Side-chain preferences of an antibody Fv against an archaeal Fido domain

The target is a Fido domain-containing protein from Candidatus Aenigmatarchaeota archaeon. Its site is a largely helical surface, bordered by loops, that mixes basic and hydrophobic side chains. All structures and effects described here come from computational prediction and may not reflect real binding.

Target sequence: MNSEYIISKDQIKWINRKYGGGLRSDAEIESALHLGKGKSAFRKIAYLWRAILVGHPFTDGNKRTALITALTMLKACKIKTGKKVNENLVSGIRKIAGENVTNVNRIERLIRYAVTGD

Starting Fv: VH: QVQLQESGPGLVKPSQTLSLTCTVSGYSITSGGTWNWIRQHPGKGLEWIGYINSSGSTEYNPSLKSRVTISRDTSKNQFSLKLSSVTAADTAVYYCARDTIDSFYWGQGTLVTVSS VL: DVVMTQSPLSLPVTLGQPASISCRSSQSLLKSKAVPGFEWFQQRPGQSPRLLIYGLSDRASGVPDRFSGSGSGTDFTLKISRVEAEDVGVYYCYQDFKLPGTFGQGTKLEIK

Folding the sequences together gives this model.
């Protein structure tokens, strides 16, 4: 199914500005948005998380930007989130950043497990 | 809890440089957020001047960009505004402020009058 | 620049009655139901502004539930369901989704 486009590059940059980051390059974010066209919400988030957490498009606030981007997209898709889901997403973010996880299937699985428990 | 306090001269002569400092307590200016200057003209609305972010990068209102410099001193946890070539139109209450997604903390404001 | 236009600029209200303040942006601020960069501030007489509403409709900490925000595209509304004496002041809409950050002109709320 072709998923509705639910976040823009400019929204992601706006989220990062709130955490004091400066932009190095938005090229990987733009590529991730392109790759995510027509994909599920979880896959779209996975491409963006790879771009943000591994690609480091911002000088600061990449982890927090990745978290808020995911929460924004999940809310727009009416996927329930709460304290436990948020904590699991933070844990996944730290794993991806710490291990430099680039495999998008692994990233998507971390997001899906954080949200659904599966 | 973050607290912000503006300081600087309350009176500046035309053509001189207005210089203000915001002293921040309760949070490091390098740890996140945008650190803003905003002014309010007497009997008029609010105007965003610009910010310095936690990485030291600045953004300025294009209407003021040629006259504005925002800088910081991380050792004192302060950020500062310089506005050059002032005129009476620059008379305003100047606020410093921290902006995040779910909060926006303002200083008390300081009146700067530009007069001969 | 995104121009924010508020109406009315002066709003006399009877205590206990509802109040509504409009803000219109010169460019669309929203591409989805996720809402970045739109805020309402309240400035009581003699005080600094304070945040009332962020993200279009989320109340800031300590803001009573009689305040609500809504809107989409270019049209935004702040509502007060029952005006109290402490609500006197000037209300500003603000956006920083597209730099420069820009404020509306302000709406002065007064008790009749």

Residues are numbered sequentially along each chain. H: and L: mark the binder's heavy and light chains, and unprefixed residues belong to the target. The helical part of the site comprises Asp10, Gln11, Trp14, Ile15, Arg17, Lys18, Tyr19, Arg64, Ile68, Thr72, Lys75 and Ala76, while Tyr5 to Ser8 and Gly20 lie in loops. Each round mutates the template, the best design so far, and is judged against it.

The first round makes L:F97Y in CDR-L3, which is predicted to leave binding about as it is. Tyrosine lies against Asp10, Gln11 and Trp14 as phenylalanine does, so the added hydroxyl seems to offer little. A backbone hydrogen bond to Arg17 is lost, while L:Ser32 and L:Ala34 gain hydrogen bonds to Gln11. The template is unchanged.

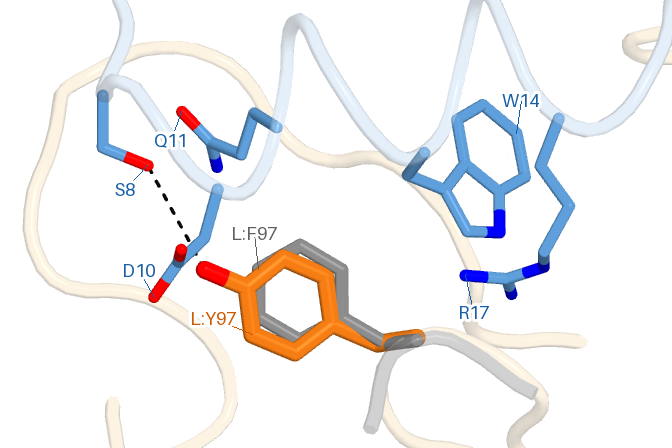
L:F97Y beside Asp10, Gln11, Trp14 and Arg17, with the old side chain in gray, the new one in orange and target residues in blue. Here and below, any dashes link polar atoms that lie close in one sampled model; some don't hold up in repeat predictions, and the text doesn't count them.

The neighboring mutation L:D96V is predicted to be unfavorable. Aspartate hydrogen bonds to Trp14 and forms a salt bridge with Lys18, whereas nonpolar valine keeps only the backbone hydrogen bond to Arg17. H:Asn53 trades its packing against Gly20 for hydrogen bonds to the target backbone, apparently without making up the loss. The aspartate stays.

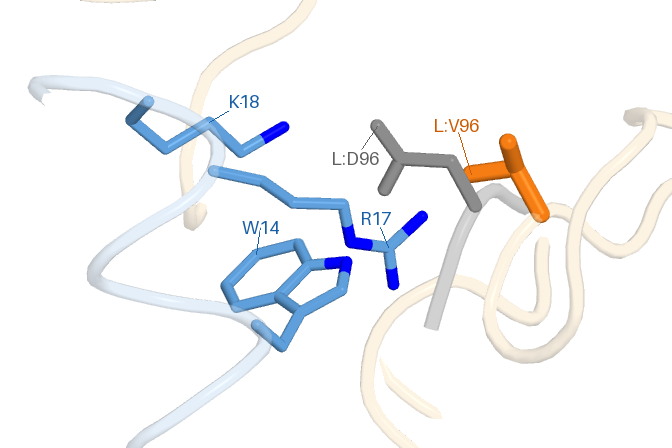
L:D96V with Trp14, Arg17 and Lys18.

Predicted affinity after H:G32Y and L:S32F, in CDR-H1 and CDR-L1, is essentially unchanged. The tyrosine reaches Tyr19 where glycine has no steady contact. The phenylalanine lies along Tyr5 to Ser8 where serine only grazes Ile6 and Gln11, and L:Lys33 gains contact with Ala76. The contacts do not explain why this extra packing brings no gain, and neither mutation is kept.

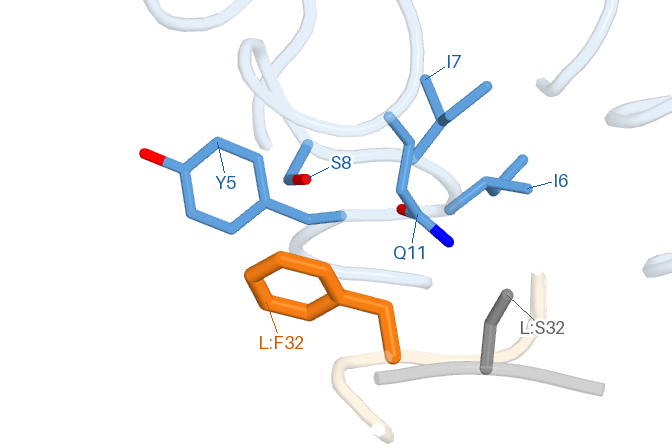
L:S32F with Tyr5, Ile6, Ile7, Ser8 and Gln11.

In the next round, L:D96S weakens predicted binding. Like valine, serine retains the backbone bond to Arg17 but loses the bonds to Trp14 and Lys18. A small polar group is therefore insufficient, which suggests that the carboxylate itself matters. The template keeps L:Asp96.

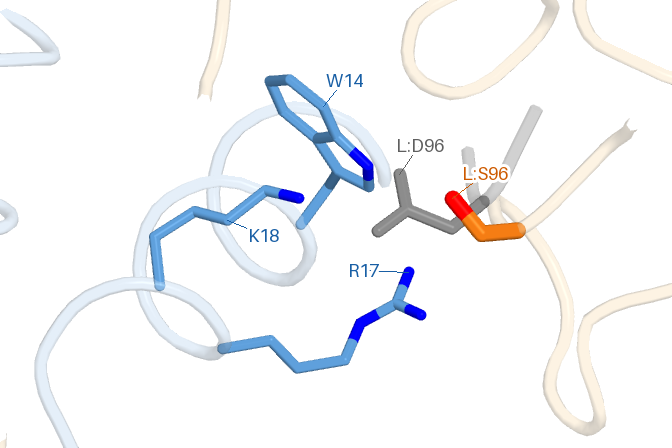
L:D96S with Trp14, Arg17 and Lys18.

H:T34E, in CDR-H1, is favorable in the prediction. Threonine scarcely reaches Arg17 and Lys18, but the longer, negatively charged glutamate rests against both and forms salt bridges with them, the likely source of the gain. L:Asp96 also acquires a salt bridge with Arg17 and L:Ser32 a hydrogen bond to Gln11, while L:Phe97 loses its backbone bond to Arg17. This design becomes the template.

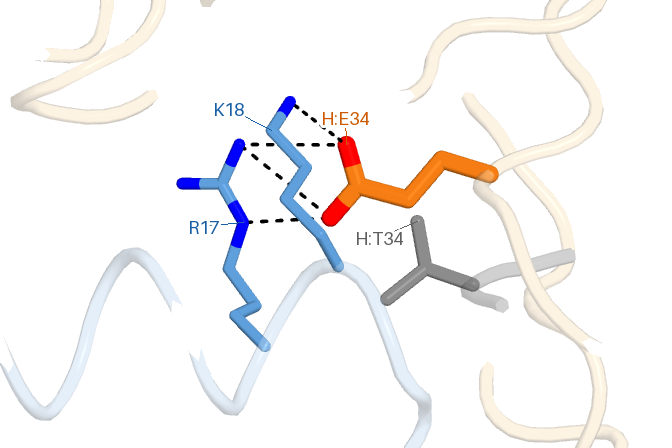
H:T34E with Arg17 and Lys18.

After L:F97L, modelled affinity is about the same. Leucine covers Asp10, Gln11 and Trp14 just as phenylalanine does, although the bonds from H:Ser31 to Arg64 and from L:Ser32 to Gln11 disappear. Together with the tyrosine result, this suggests that the position accepts a bulky side chain with or without a ring. Phenylalanine is retained.

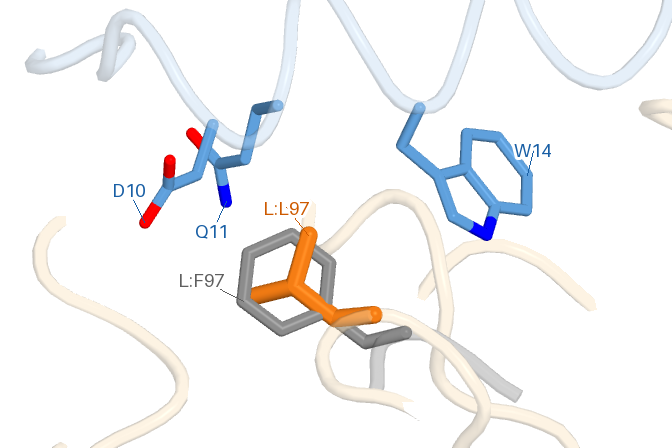
L:F97L with Asp10, Gln11 and Trp14.

The pair H:G32A and H:D99S is expected to strengthen binding. Alanine settles against Tyr19, where glycine only brushes Lys18 and Arg64. In CDR-H3, serine replaces aspartate's salt bridge to Lys18 with a hydrogen bond, and H:Ser31 loses its backbone bond to Arg64. With H:Glu34 and L:Asp96 already pairing with Lys18, another carboxylate may be dispensable, but the effects of the two mutations cannot be separated. Both enter the template.

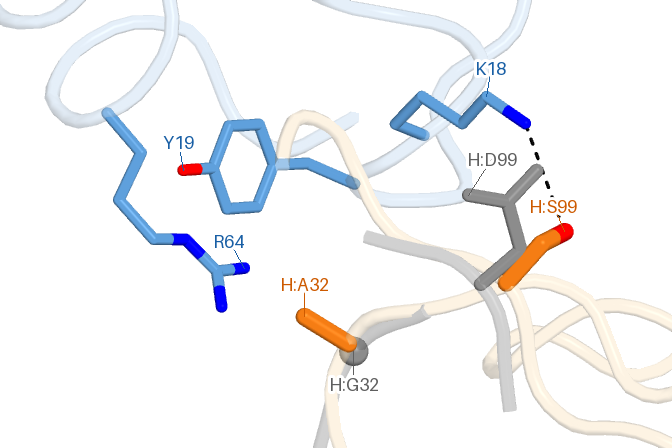
H:G32A and H:D99S with Lys18, Tyr19 and Arg64.

H:G33N together with H:E34W is predicted to be strongly unfavorable. In the template, H:Gly33 makes a backbone-to-backbone hydrogen bond with Lys18, and H:Glu34 pairs with Arg17 and Lys18. The mutant cannot be placed reliably on the target, so its contacts are unknown. Tryptophan removes the negative charge and asparagine may disturb a backbone shape that glycine permits, so either could be responsible. Both are discarded.

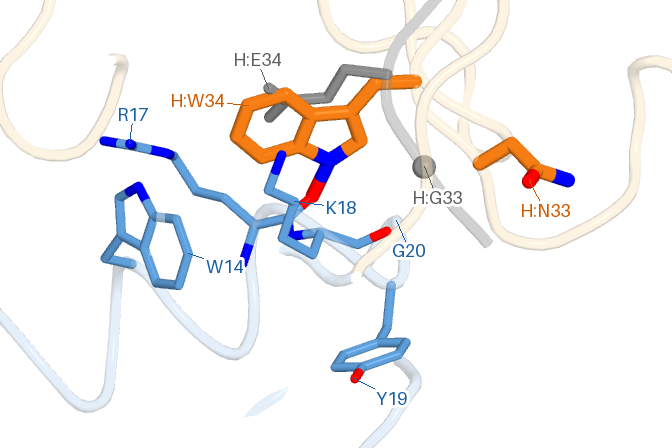
H:G33N and H:E34W with Trp14, Arg17, Lys18, Tyr19 and Gly20.

Computed affinity is reduced after H:S55G and H:I101L. In CDR-H2, glycine gives up serine's hydrogen bond to the Gly20 backbone and is left in marginal contact. In CDR-H3, leucine keeps isoleucine's contacts with Trp14, Lys18 and Tyr19 and adds Ile15 and Ile68. The missing hydrogen bond is a plausible cause, though a poorer fit of leucine cannot be excluded. The template stands.

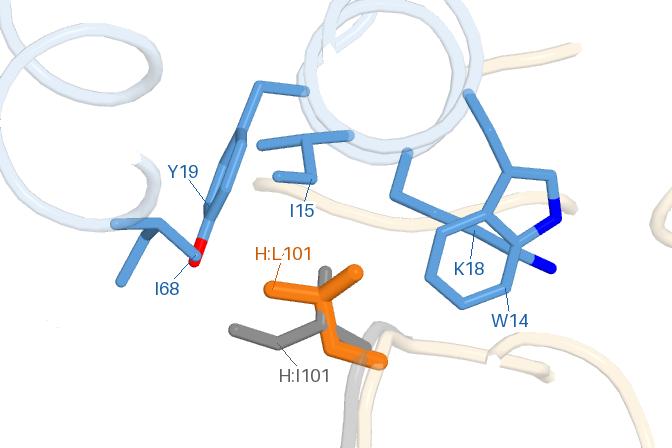
H:I101L with Trp14, Ile15, Lys18, Tyr19 and Ile68.

L:D96Y greatly weakens modelled binding. Tyrosine lies against Trp14 and keeps the backbone bond to Arg17, but forfeits aspartate's hydrogen bonds to Trp14 and its salt bridges with Arg17 and Lys18. Nonpolar, small polar and aromatic replacements all fall short, consistent with a need for negative charge here. The aspartate again remains.

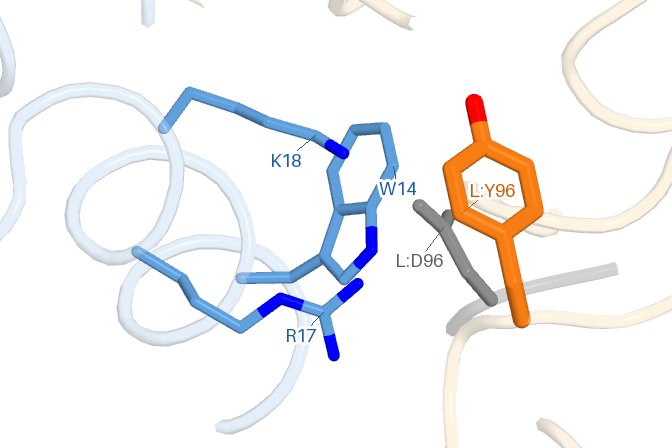
L:D96Y with Trp14, Arg17 and Lys18.

The combination of H:N53P and L:P36A is computed to be highly unfavorable. In CDR-H2, proline sits against Gly20, which asparagine hardly contacts. In CDR-L1, alanine loses proline's packing against Gln11 and Trp14, keeping only a slight touch on the latter. Lost coverage of this surface and a proline constraining CDR-H2 are both possible explanations. Neither mutation is carried forward.

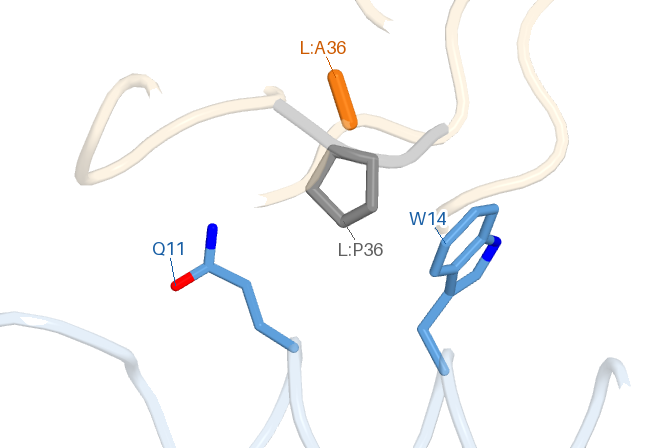
L:P36A with Gln11 and Trp14.

Expected affinity after L:S32D and L:A34T is little changed. Aspartate grazes Tyr5 where serine grazes Ile6 and Gln11. Threonine lightly touches Tyr5 and Gln11 and lacks alanine's backbone hydrogen bond to Gln11. These CDR-L1 side chains appear to contribute little in this template, which is left as it is.

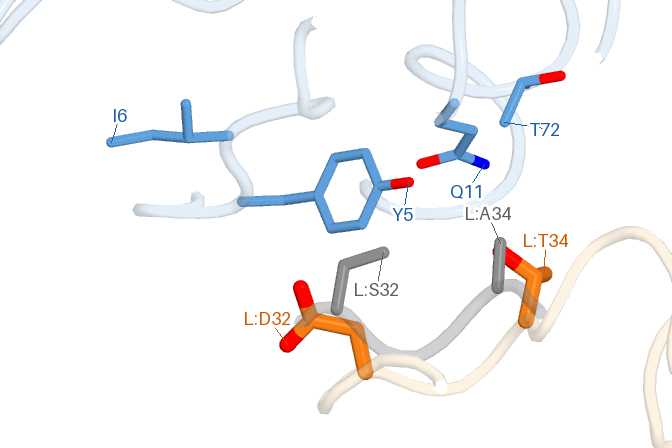
L:S32D and L:A34T with Tyr5, Ile6, Gln11 and Thr72.

L:P36L is predicted to strengthen binding. Leucine preserves proline's contacts with Gln11 and Trp14 and extends to Ile15 and Thr72, probably burying more nonpolar surface. L:Ala34 also gains a backbone-to-backbone hydrogen bond with Ile6, perhaps because the loop can adjust once the proline is gone. That freedom alone is an unlikely explanation, since alanine also removes the proline, although it is tested only alongside H:N53P. Leucine joins the template.

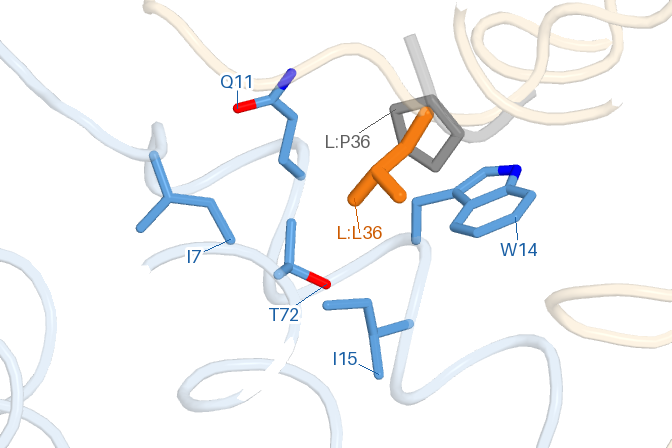
L:P36L with Ile7, Gln11, Trp14, Ile15 and Thr72.

The adjacent mutation L:G37E is unfavorable in the model. Glycine makes only slight contact with Trp14, whereas glutamate hydrogen bonds to Gln11, and L:Lys33 gains contact with Ala76. However, L:Ser32 loses its packing against Tyr5 and Ile6 and its hydrogen bond to the Ile6 backbone. The new side chain seems to shift CDR-L1 away from the target's loop, and glycine is kept.

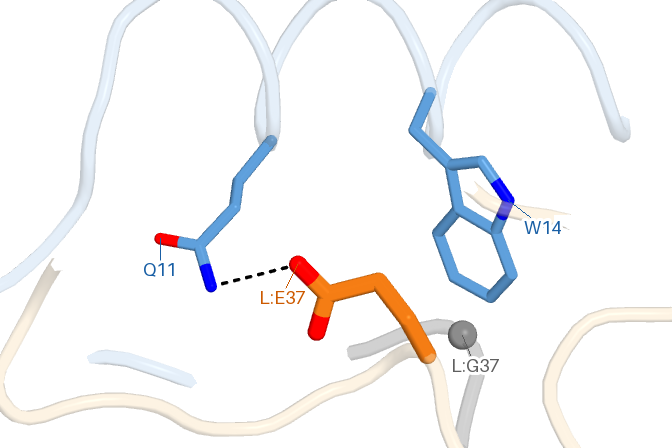
L:G37E with Gln11 and Trp14.

The best design overall carries H:G32A, H:T34E, H:D99S and L:P36L. It is predicted to bind far better than the starting Fv, with a confidently modelled interface.

Final Fv: VH: QVQLQESGPGLVKPSQTLSLTCTVSGYSITSAGEWNWIRQHPGKGLEWIGYINSSGSTEYNPSLKSRVTISRDTSKNQFSLKLSSVTAADTAVYYCARSTIDSFYWGQGTLVTVSS VL: DVVMTQSPLSLPVTLGQPASISCRSSQSLLKSKAVLGFEWFQQRPGQSPRLLIYGLSDRASGVPDRFSGSGSGTDFTLKISRVEAEDVGVYYCYQDFKLPGTFGQGTKLEIK

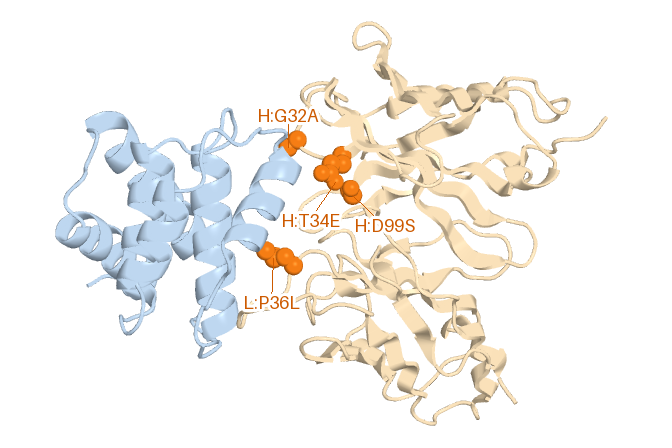
The final complex, with the target in pale blue, the binder in pale orange and side chains that differ from the start as orange spheres.

The predictions favor a binder that meets Arg17 and Lys18 with carboxylates from both chains, H:Glu34 and L:Asp96. Around Trp14 they favor bulky nonpolar side chains: L:Leu36 reaching Ile15 and Thr72, H:Ile101 extending to Tyr19 and Ile68, and L:Phe97, for which tyrosine or leucine serves about equally. Small residues suit the remaining close approaches, with H:Ala32 at Tyr19, H:Gly33 at the Lys18 backbone and H:Ser55 at Gly20, although the evidence for these, as for H:Ser99 and H:Ile101, comes from paired mutations. At the edges, L:Ser32 to L:Ala34 hydrogen bond to the Tyr5 and Ile6 backbone, and L:Asp58 pairs with Lys75.

The clearest changes to avoid are removing the charge of L:Asp96 and replacing L:Gly37 with glutamate. The predictions also disfavor enlarging H:Gly33 and H:Glu34 together, and shrinking the side chain at L:36 while introducing proline at H:53. Added contacts alone do not ensure a predicted gain, and they appear most useful when they match the target's charge or nonpolar surface while preserving the key bonds already in place.